The surface this nanobody covers is a patchwork of helix, strand and loop, part greasy and part polar. It belongs to a rhodanese domain-containing protein from the Dothideomycetes fungi.

Target: MPQLSSRSTLPQSRCPSAQTTSPASITREALLRVLKYEDAPAKTHLLIDVRRTDHEGGTIHSSLNLPAQTFYHSRSTLARLCSAAKVAVVVFYCGSSRGRGPRCACWFADYLADHDIDGTQSVVLEGGVKGWVRAGREYIEFMEGFEGGKWEEQEEGGVVKGN

Starting nanobody: QVQLVESGGGLVQAGGSLRLSCAASGRTVSSNALGWFRQAPGKEREFVAVVFPGGTLTDYAHSVKGRFTISRDNAKNTVYLQMNSLKPEDTAVYYCAVMKQGRRSYDNYYWGQGTQVTVSS

Co-folded model of the target and the binder:
């Protein structure tokens, strides 16, 4: 399991720290494989983009955007929907998956454990959407709303310049 | 409480194949992510492969991608690791693991006893 930052971007006065400190994770290669062969995105996995701005620079195909700032109070609704839809894995991501993504994954893991919910696993996507974009055109083809210029402004930038 | 028993290890020549099995008892593990780890002499235990509930989401250590395949059979409460194109560096004790989401669990795993795999050159 890769090491993940426990850094928080949410107001601490309203949300407790998660008890889970090392969320399970998956690689972008594993997620891409599922996206290529999955008929319906909600059958086996559910992607949650916890970034605040909707689809800034694009989002990974079939993501729900649930900003981290309000996610904590949505845990019960998400768990109920996952149970009803037989979602086996919820995959959280943010820009780099160093702060908001891992924190939300840990909060959801705690909720599932506290309520004895075994049918759904909470994981984080290693490297987040920034890592996804940096991996190249094969990954970008599975994004919605991709805007290459947005990524050129960041330290990783690194998709196709000028395209 | 869950007990995990690995089997299928042994001695094999480089280039050969082995299939590991891990049977879980004491509770059903169909709702858990299941994994394989390995530990070579003098080294730390390392991740090899994981399969999530539903069976379609899998992930692998870089060193085994394309050679190893993890799968599960929920009716038998069992996880498998098909190991092809084995190399001497694959020599290790292989451990089955059940991933659990526990609030107080710091490693999120239950472990089997391990099975030895030895790959001769």
């Amino acid at each position: 399991m890769p090491q993940l930052s426990s850094r928080s971007t949410l107001p601490q006065s309203r949300c407790p720290s998660a008890q889970t400190t090392s969320p399970a994770s998956i690689t972008r290669e594993a997620l891409l494989r599922v996206l290529k062969y999955e008929d319906a995105p909600a059958k086996t996995h559910l992607l949650i983009d916890v970034r605040r701005t909707d689809h800034e620079g694009g989002t990974i195909h079939s993501s729900l955007n649930l900003p981290a700032q309000t996610f904590y109070h949505s845990r019960s609704t998400l768990a109920r929907l996952c149970s009803a839809a037989k979602v086996a894995v919820v995959v959280f991501y943010c820009g780099s998956s160093r702060g908001r993504g891992p924190r939300c994954a840990c909060w959801f893991a705690d909720y599932l454990a506290d309520h004895d919910i075994d049918g759904t696993q909470s994981v984080v996507l290693e490297g987040g959407v920034k890592g996804w974009v940096r991996a190249g055109r094969e990954y970008i083809e599975f994004m919605e709303g991709f805007e290459g210029g947005k990524w050129e402004e960041q330290e990783e930038g690194g998709v196709v310049k000028g395209n | 409480q869950v007990q995990l028993v690995e089997s299928g290890g042994g001695l094999v020549q480089a280039g050969g194949s082995l299939r590991l099995s891990c049977a879980a008892s004491g509770r059903t593990v169909s709702s858990n992510a299941l994994g394989w780890f390995r530990q070579a002499p003098g080294k730390e235990r390392e991740f090899v492969a994981v399969v999530f509930p539903g069976g379609t989401l899998t992930d692998y250590a870089h060193s085994v991608k394309g050679r190893f395949t993890i799968s599960r059979d929920n009716a038998k409460n069992t996880v498998y690791l098909q190991m092809n194109s084995l190399k001497p560096e694959d020599t290790a004790v292989y451990y089955c693991a059940v991933m659990k989401q526990g609030r107080r669990s710091y490693d999120n795993y239950y472990w089997g006893q391990g099975t030895q795999v030895t790959v001769s050159s």

Every structure and binding outcome here comes from computation rather than measurement. Residues are numbered sequentially along each chain, without an antibody numbering scheme. Each variant makes its swaps in the incumbent, the best nanobody so far.

Is the effect of L57F+D59W+N108Y on affinity enhancing, neutral or detrimental?

Prediction: Strongly detrimental. The binder's Leu57 nestles against target Ile26, Ala30, Val34 and Val89, Asp59 hydrogen-bonds to target Thr27, and Asn108 only grazes the surface. The variant has no reliable pose, so crowding by the new aromatic rings is only a guess.

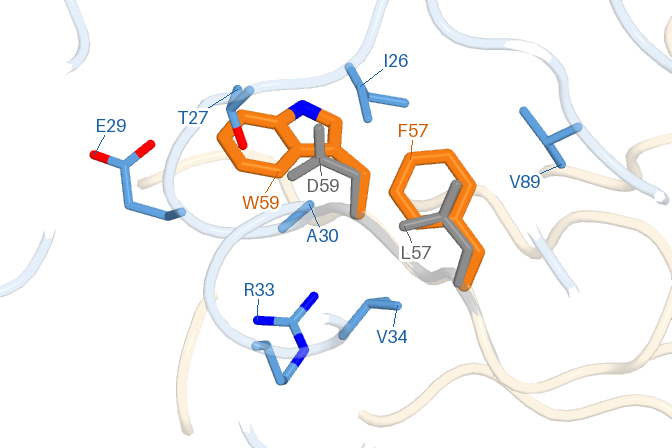
L57F and D59W laid onto the earlier pose near target Ile26, Thr27 and Val34, with old side chains gray, new ones orange and target residues blue. Each close-up shows one of several predicted models, with close polar atoms joined by dashes; the text counts only contacts that most of the models share.

Would D59V+Y109F raise or lower binding?

Prediction: Lower it sharply, leaving no dependable pose. The binder's Tyr109 has no steady target contact, so suspicion falls on position 59, where valine cannot reproduce aspartate's hydrogen bonds to target Thr27.

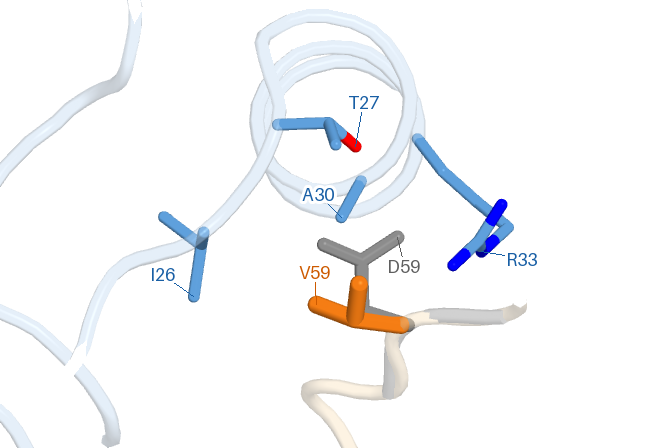
D59V laid onto the earlier pose beside target Thr27 and Ala30.

Is R27H+S31H a neutral change for binding?

Prediction: Yes, about neutral. Binder position 27 makes no lasting contact either way. His31 keeps serine's packing on target Asp118 and adds Gly119, while small contacts come and go elsewhere. This part of CDR1 seems to have room to spare.

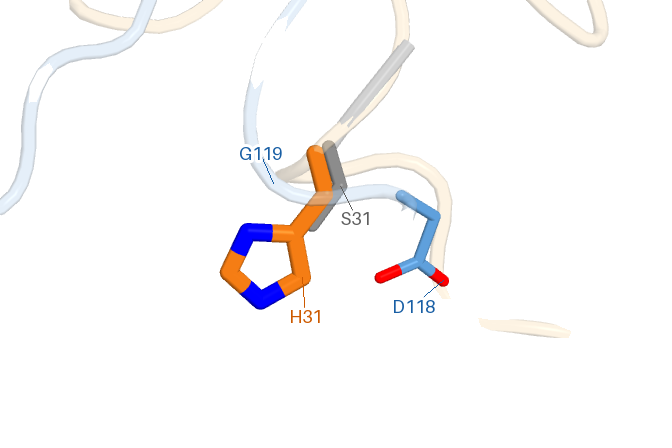
S31H beside target Asp118 and Gly119.

Is Q101Y+R103K an upgrade over the incumbent?

Prediction: No, a steep downgrade. In CDR3, Gln101 packs against target Ala109, Leu112 and Gln121 and hydrogen-bonds to the Thr120 backbone, while Arg103 forms a salt bridge with target Asp114. Lysine keeps the charge, making bulky tyrosine the likelier problem, but no trustworthy pose emerges to check.

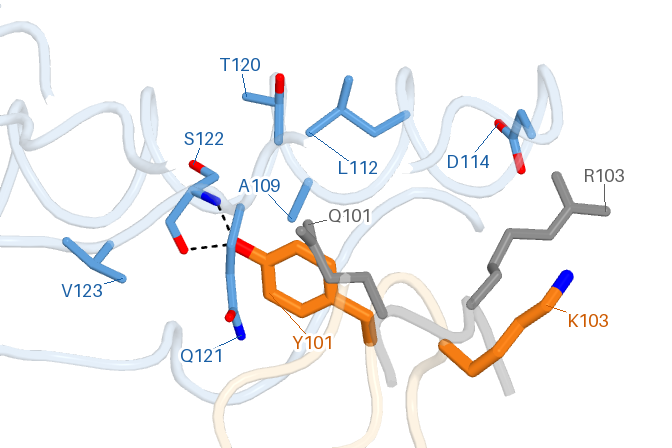
Q101Y and R103K with target Leu112, Asp114, Thr120 and Gln121.

How should S31M+F52Q+R103L be classed: enhancing, neutral or detrimental?

Prediction: Severely detrimental, with no settled pose. The binder's Phe52 lies on target Ile26, Val89, Gln121 and Val123, a mostly hydrophobic patch that should suit glutamine poorly. Leucine also forfeits Arg103's salt bridge, and the blame cannot be divided among the swaps.

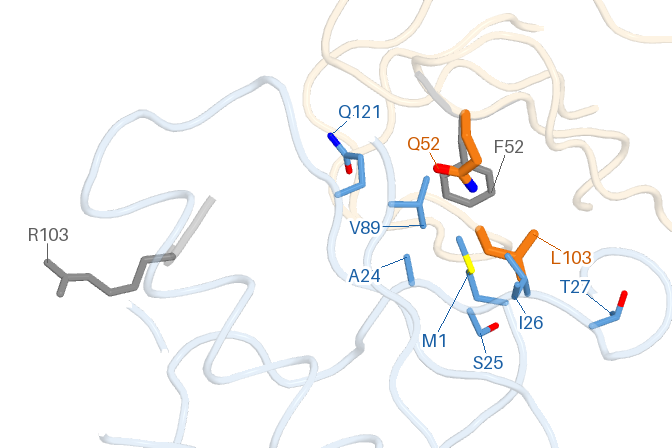
F52Q and R103L laid onto the earlier pose, with target Ile26, Val89 and Gln121.

Should F52I+T56I push binding up or down?

Prediction: Far down. The binder's Thr56 only brushes target Val34 and Thr44, so it has little to lose. Isoleucine at 52 stays hydrophobic but may not cover the patch as a broad, flat ring does. The pose is too uncertain to say more.

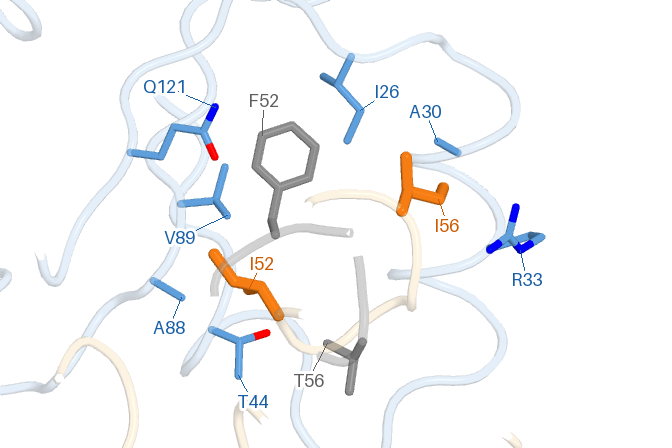
F52I and T56I with target Ile26, Thr44, Val89 and Gln121.

Does S31N+T56I leave binding unchanged?

Prediction: No, it's beneficial, and this variant becomes the incumbent. The binder's Ile56 packs on target Val34 and Thr44, which threonine only skimmed. Asn31 keeps the contact with target Asp118 and adds packing and a backbone-to-backbone hydrogen bond with Gly119, though binder Gln101 slips off target Gln121. Either swap could supply the gain, and finding Ile56 acceptable here points to F52I as the previous variant's trouble.

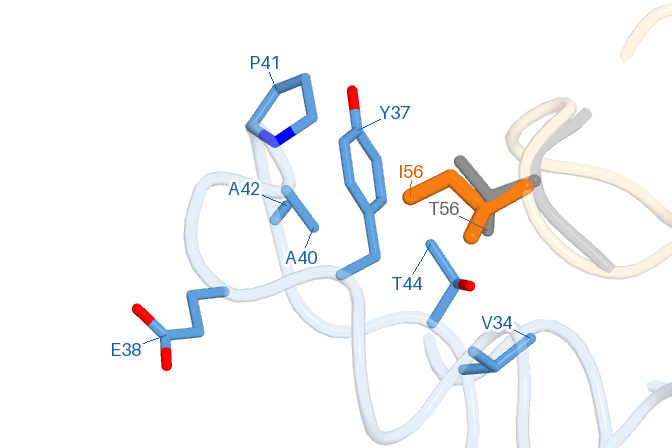
T56I beside target Val34 and Thr44.

Does P53A+M99A+Q101N improve on the incumbent?

Prediction: No, it's a sideways move. The binder's Ala53 gives up proline's packing on target Gln121, and position 99 is marginal before and after. Gln101 now rests on target Leu112 and Ala113, and the shorter asparagine keeps only Ala113. These losses appear to cost little.

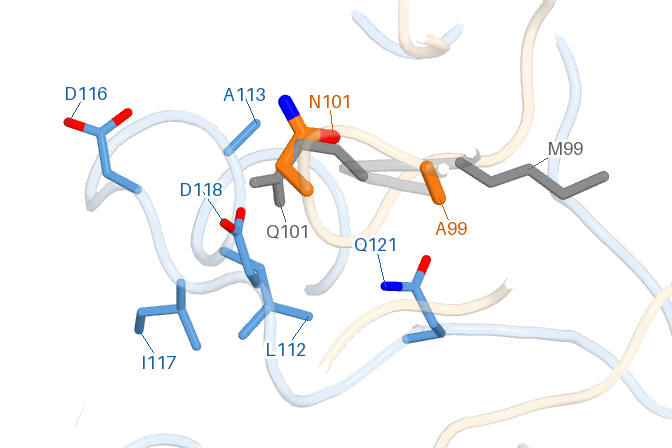
Q101N and M99A with target Leu112, Ala113 and Gln121.

Enhancing, neutral or detrimental: which describes P53A+T58K+Q101N?

Prediction: Strongly enhancing, and all these swaps join S31N+T56I in the new incumbent. This time the binder's Asn101 packs on target Ala109, Leu112 and Gln121 and hydrogen-bonds to the backbones of Thr120 and Ser122. Next door, binder Gly102 gains a backbone hydrogen bond to target Thr20.

That seemingly outweighs the losses: Lys58 drops threonine's hydrogen bonds to target Arg33, Ala53 makes only glancing contact, and Asn31 loses its packing. P53A+Q101N was also in the previous variant, so keeping Met99, adding Lys58 or both must matter. The contacts don't reveal why.

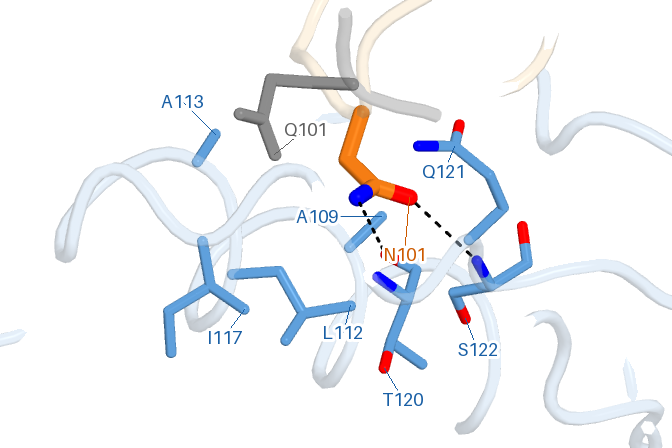
Q101N among target Ala109, Leu112, Thr120, Gln121 and Ser122.

Would N32R+I56S strengthen or weaken binding?

Prediction: Weaken it, most likely. The binder's Arg32 turns a faint contact with target Asp118 into a salt bridge, but little Ser56 loses isoleucine's packing on target Val34. Binder Asn101 also sheds part of its network, including the bond to target Ser122. The new charge pair apparently cannot compensate.

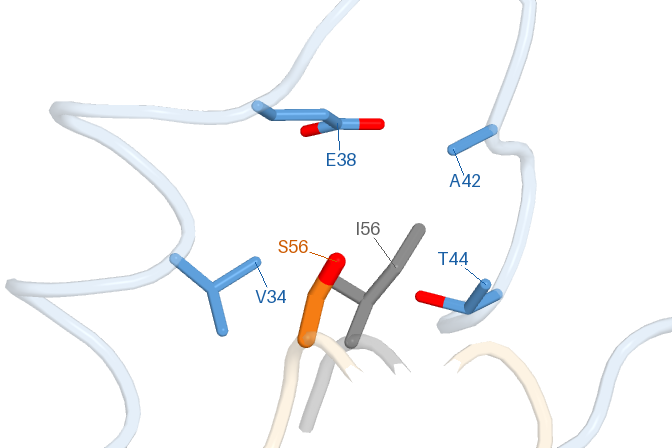
I56S beside target Val34 and Thr44.

Is I56T+K100R neutral as far as binding goes?

Prediction: Yes, roughly neutral, so the incumbent stays. Threonine at 56 again loosens the contact with target Val34, while the binder's Arg100 forms salt bridges with target Asp116 and Asp118 that lysine did not. A loss and a gain may cancel, or both may be small.

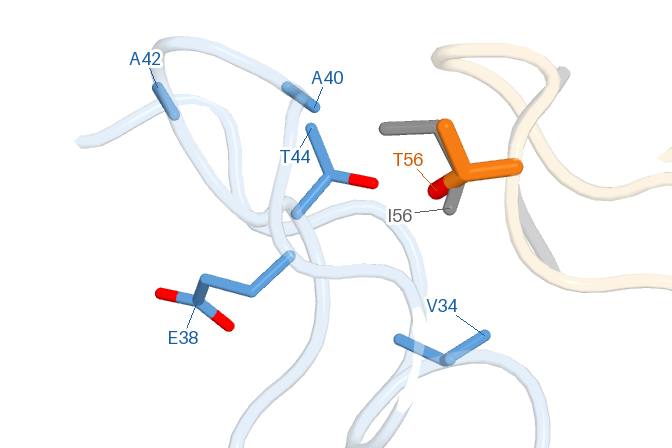
I56T near target Val34 and Thr44.

Is I56L+D59E a step up from the incumbent?

Prediction: No, a large step down, conservative as both swaps look. The binder's Glu59 retains aspartate's contacts, including the hydrogen bonds to target Thr27, but the pose shifts. Leu56 leaves target Val34 for Tyr37 and Ala40, and Asn101 loses its hold on target Ala109, Thr120 and Gln121. Extra length at 59 or different branching at 56 could be displacing the binder.

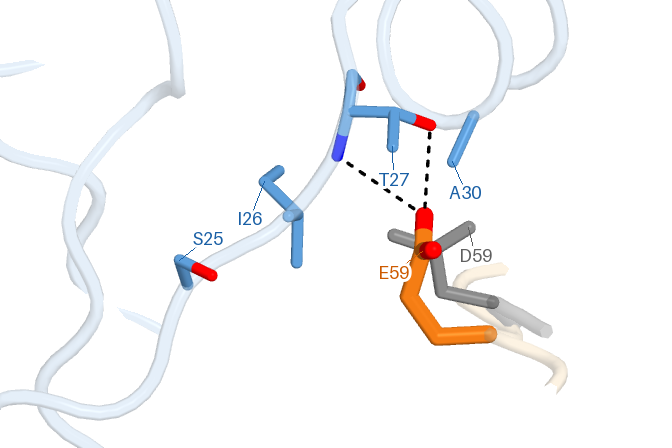
D59E beside target Ile26, Thr27 and Ala30.

Does F52E+D59Y+G102S count as enhancing, neutral or detrimental?

Prediction: Heavily detrimental, with no credible pose. Glutamate puts a charge where the binder's Phe52 covers hydrophobic surface, tyrosine replaces the compact partner of target Thr27, and serine may constrain the glycine backbone that bonds to target Thr20. Any of these might be enough.

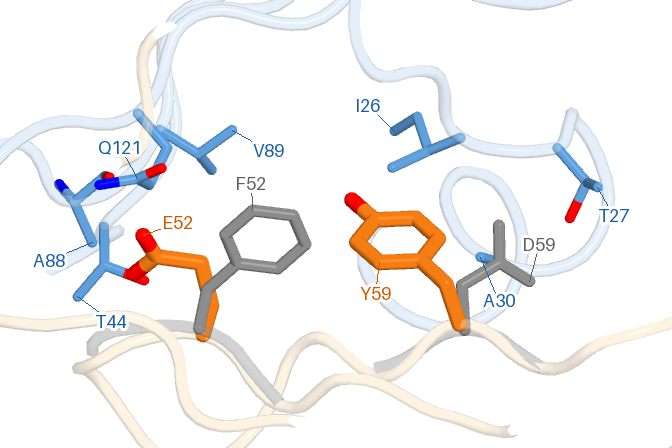
D59Y and F52E laid onto the earlier pose near target Ile26, Thr27 and Val89.

Would K58A+N101H be expected to raise or lower binding?

Prediction: Lower it greatly. Binder position 58 is barely in contact either way, so histidine is the likelier cause. It sits against target Ala113 and Asp116 and gains a backbone hydrogen bond to Gln121, but loses asparagine's bonds to Thr120 and Ser122. Binder Gly102 and Arg103 also let go of target Thr20 and Gln19. As with tyrosine, a ring seems to fit poorly here.

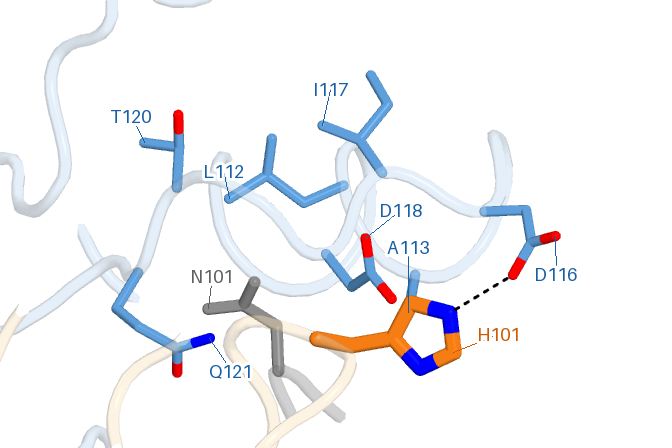
N101H with target Ala113, Asp116, Thr120 and Gln121.

Is N32Y+L57I+S105D a neutral change?

Prediction: No, it's detrimental. The binder's Tyr32 gains a hydrogen bond to target Asp118, and position 105 stays peripheral. Ile57 keeps target Val34 and Val89 but trades Ile26 and Ala30 for Thr44 and His45. Binder Phe52 and Ile56 lose their contacts with target Ile26 and Val34, respectively, suggesting that isoleucine's branching unsettles the whole hydrophobic cluster.

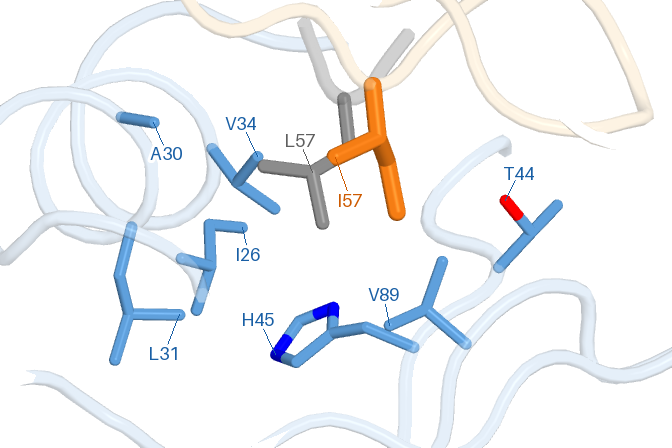
L57I among target Ile26, Ala30, Val34, Thr44 and Val89.

The best design overall carries S31N+P53A+T56I+T58K+Q101N. It has a confidently modelled interface and is predicted to bind far better than the starting nanobody.

Final nanobody: QVQLVESGGGLVQAGGSLRLSCAASGRTVSNNALGWFRQAPGKEREFVAVVFAGGILKDYAHSVKGRFTISRDNAKNTVYLQMNSLKPEDTAVYYCAVMKNGRRSYDNYYWGQGTQVTVSS

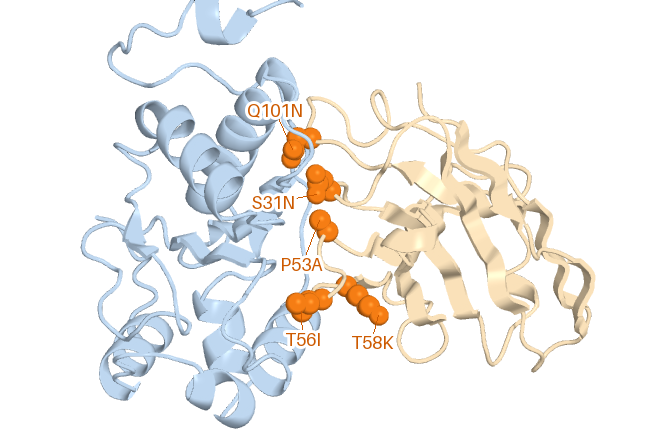
The whole final complex, with the target pale blue, the binder pale orange and side chains that differ from the start as orange spheres.

So what does this target want? The predictions favor a hydrophobic CDR2 over target Ile26, Ala30, Val34, Val89 and Val123: phenylalanine at binder position 52, leucine at 57 and, less strictly, isoleucine at 56. Beside them, they favor a short aspartate at 59, hydrogen-bonded to target Thr27. In CDR3 they favor a small amide at 101 that reaches the target backbone at Thr120 and Ser122, followed by Gly102 and Arg103 against target Thr20 and Gln19. The final model also pairs framework Lys65 with target Glu29.

The predictions disfavor rings at 101 and replacements at 52, 57 or 59, even similar ones, though every such swap came with others. New salt bridges or side-chain hydrogen bonds to target Asp118 bring no net predicted gain in variants that also loosen the hydrophobic packing, so that packing is the thing to preserve.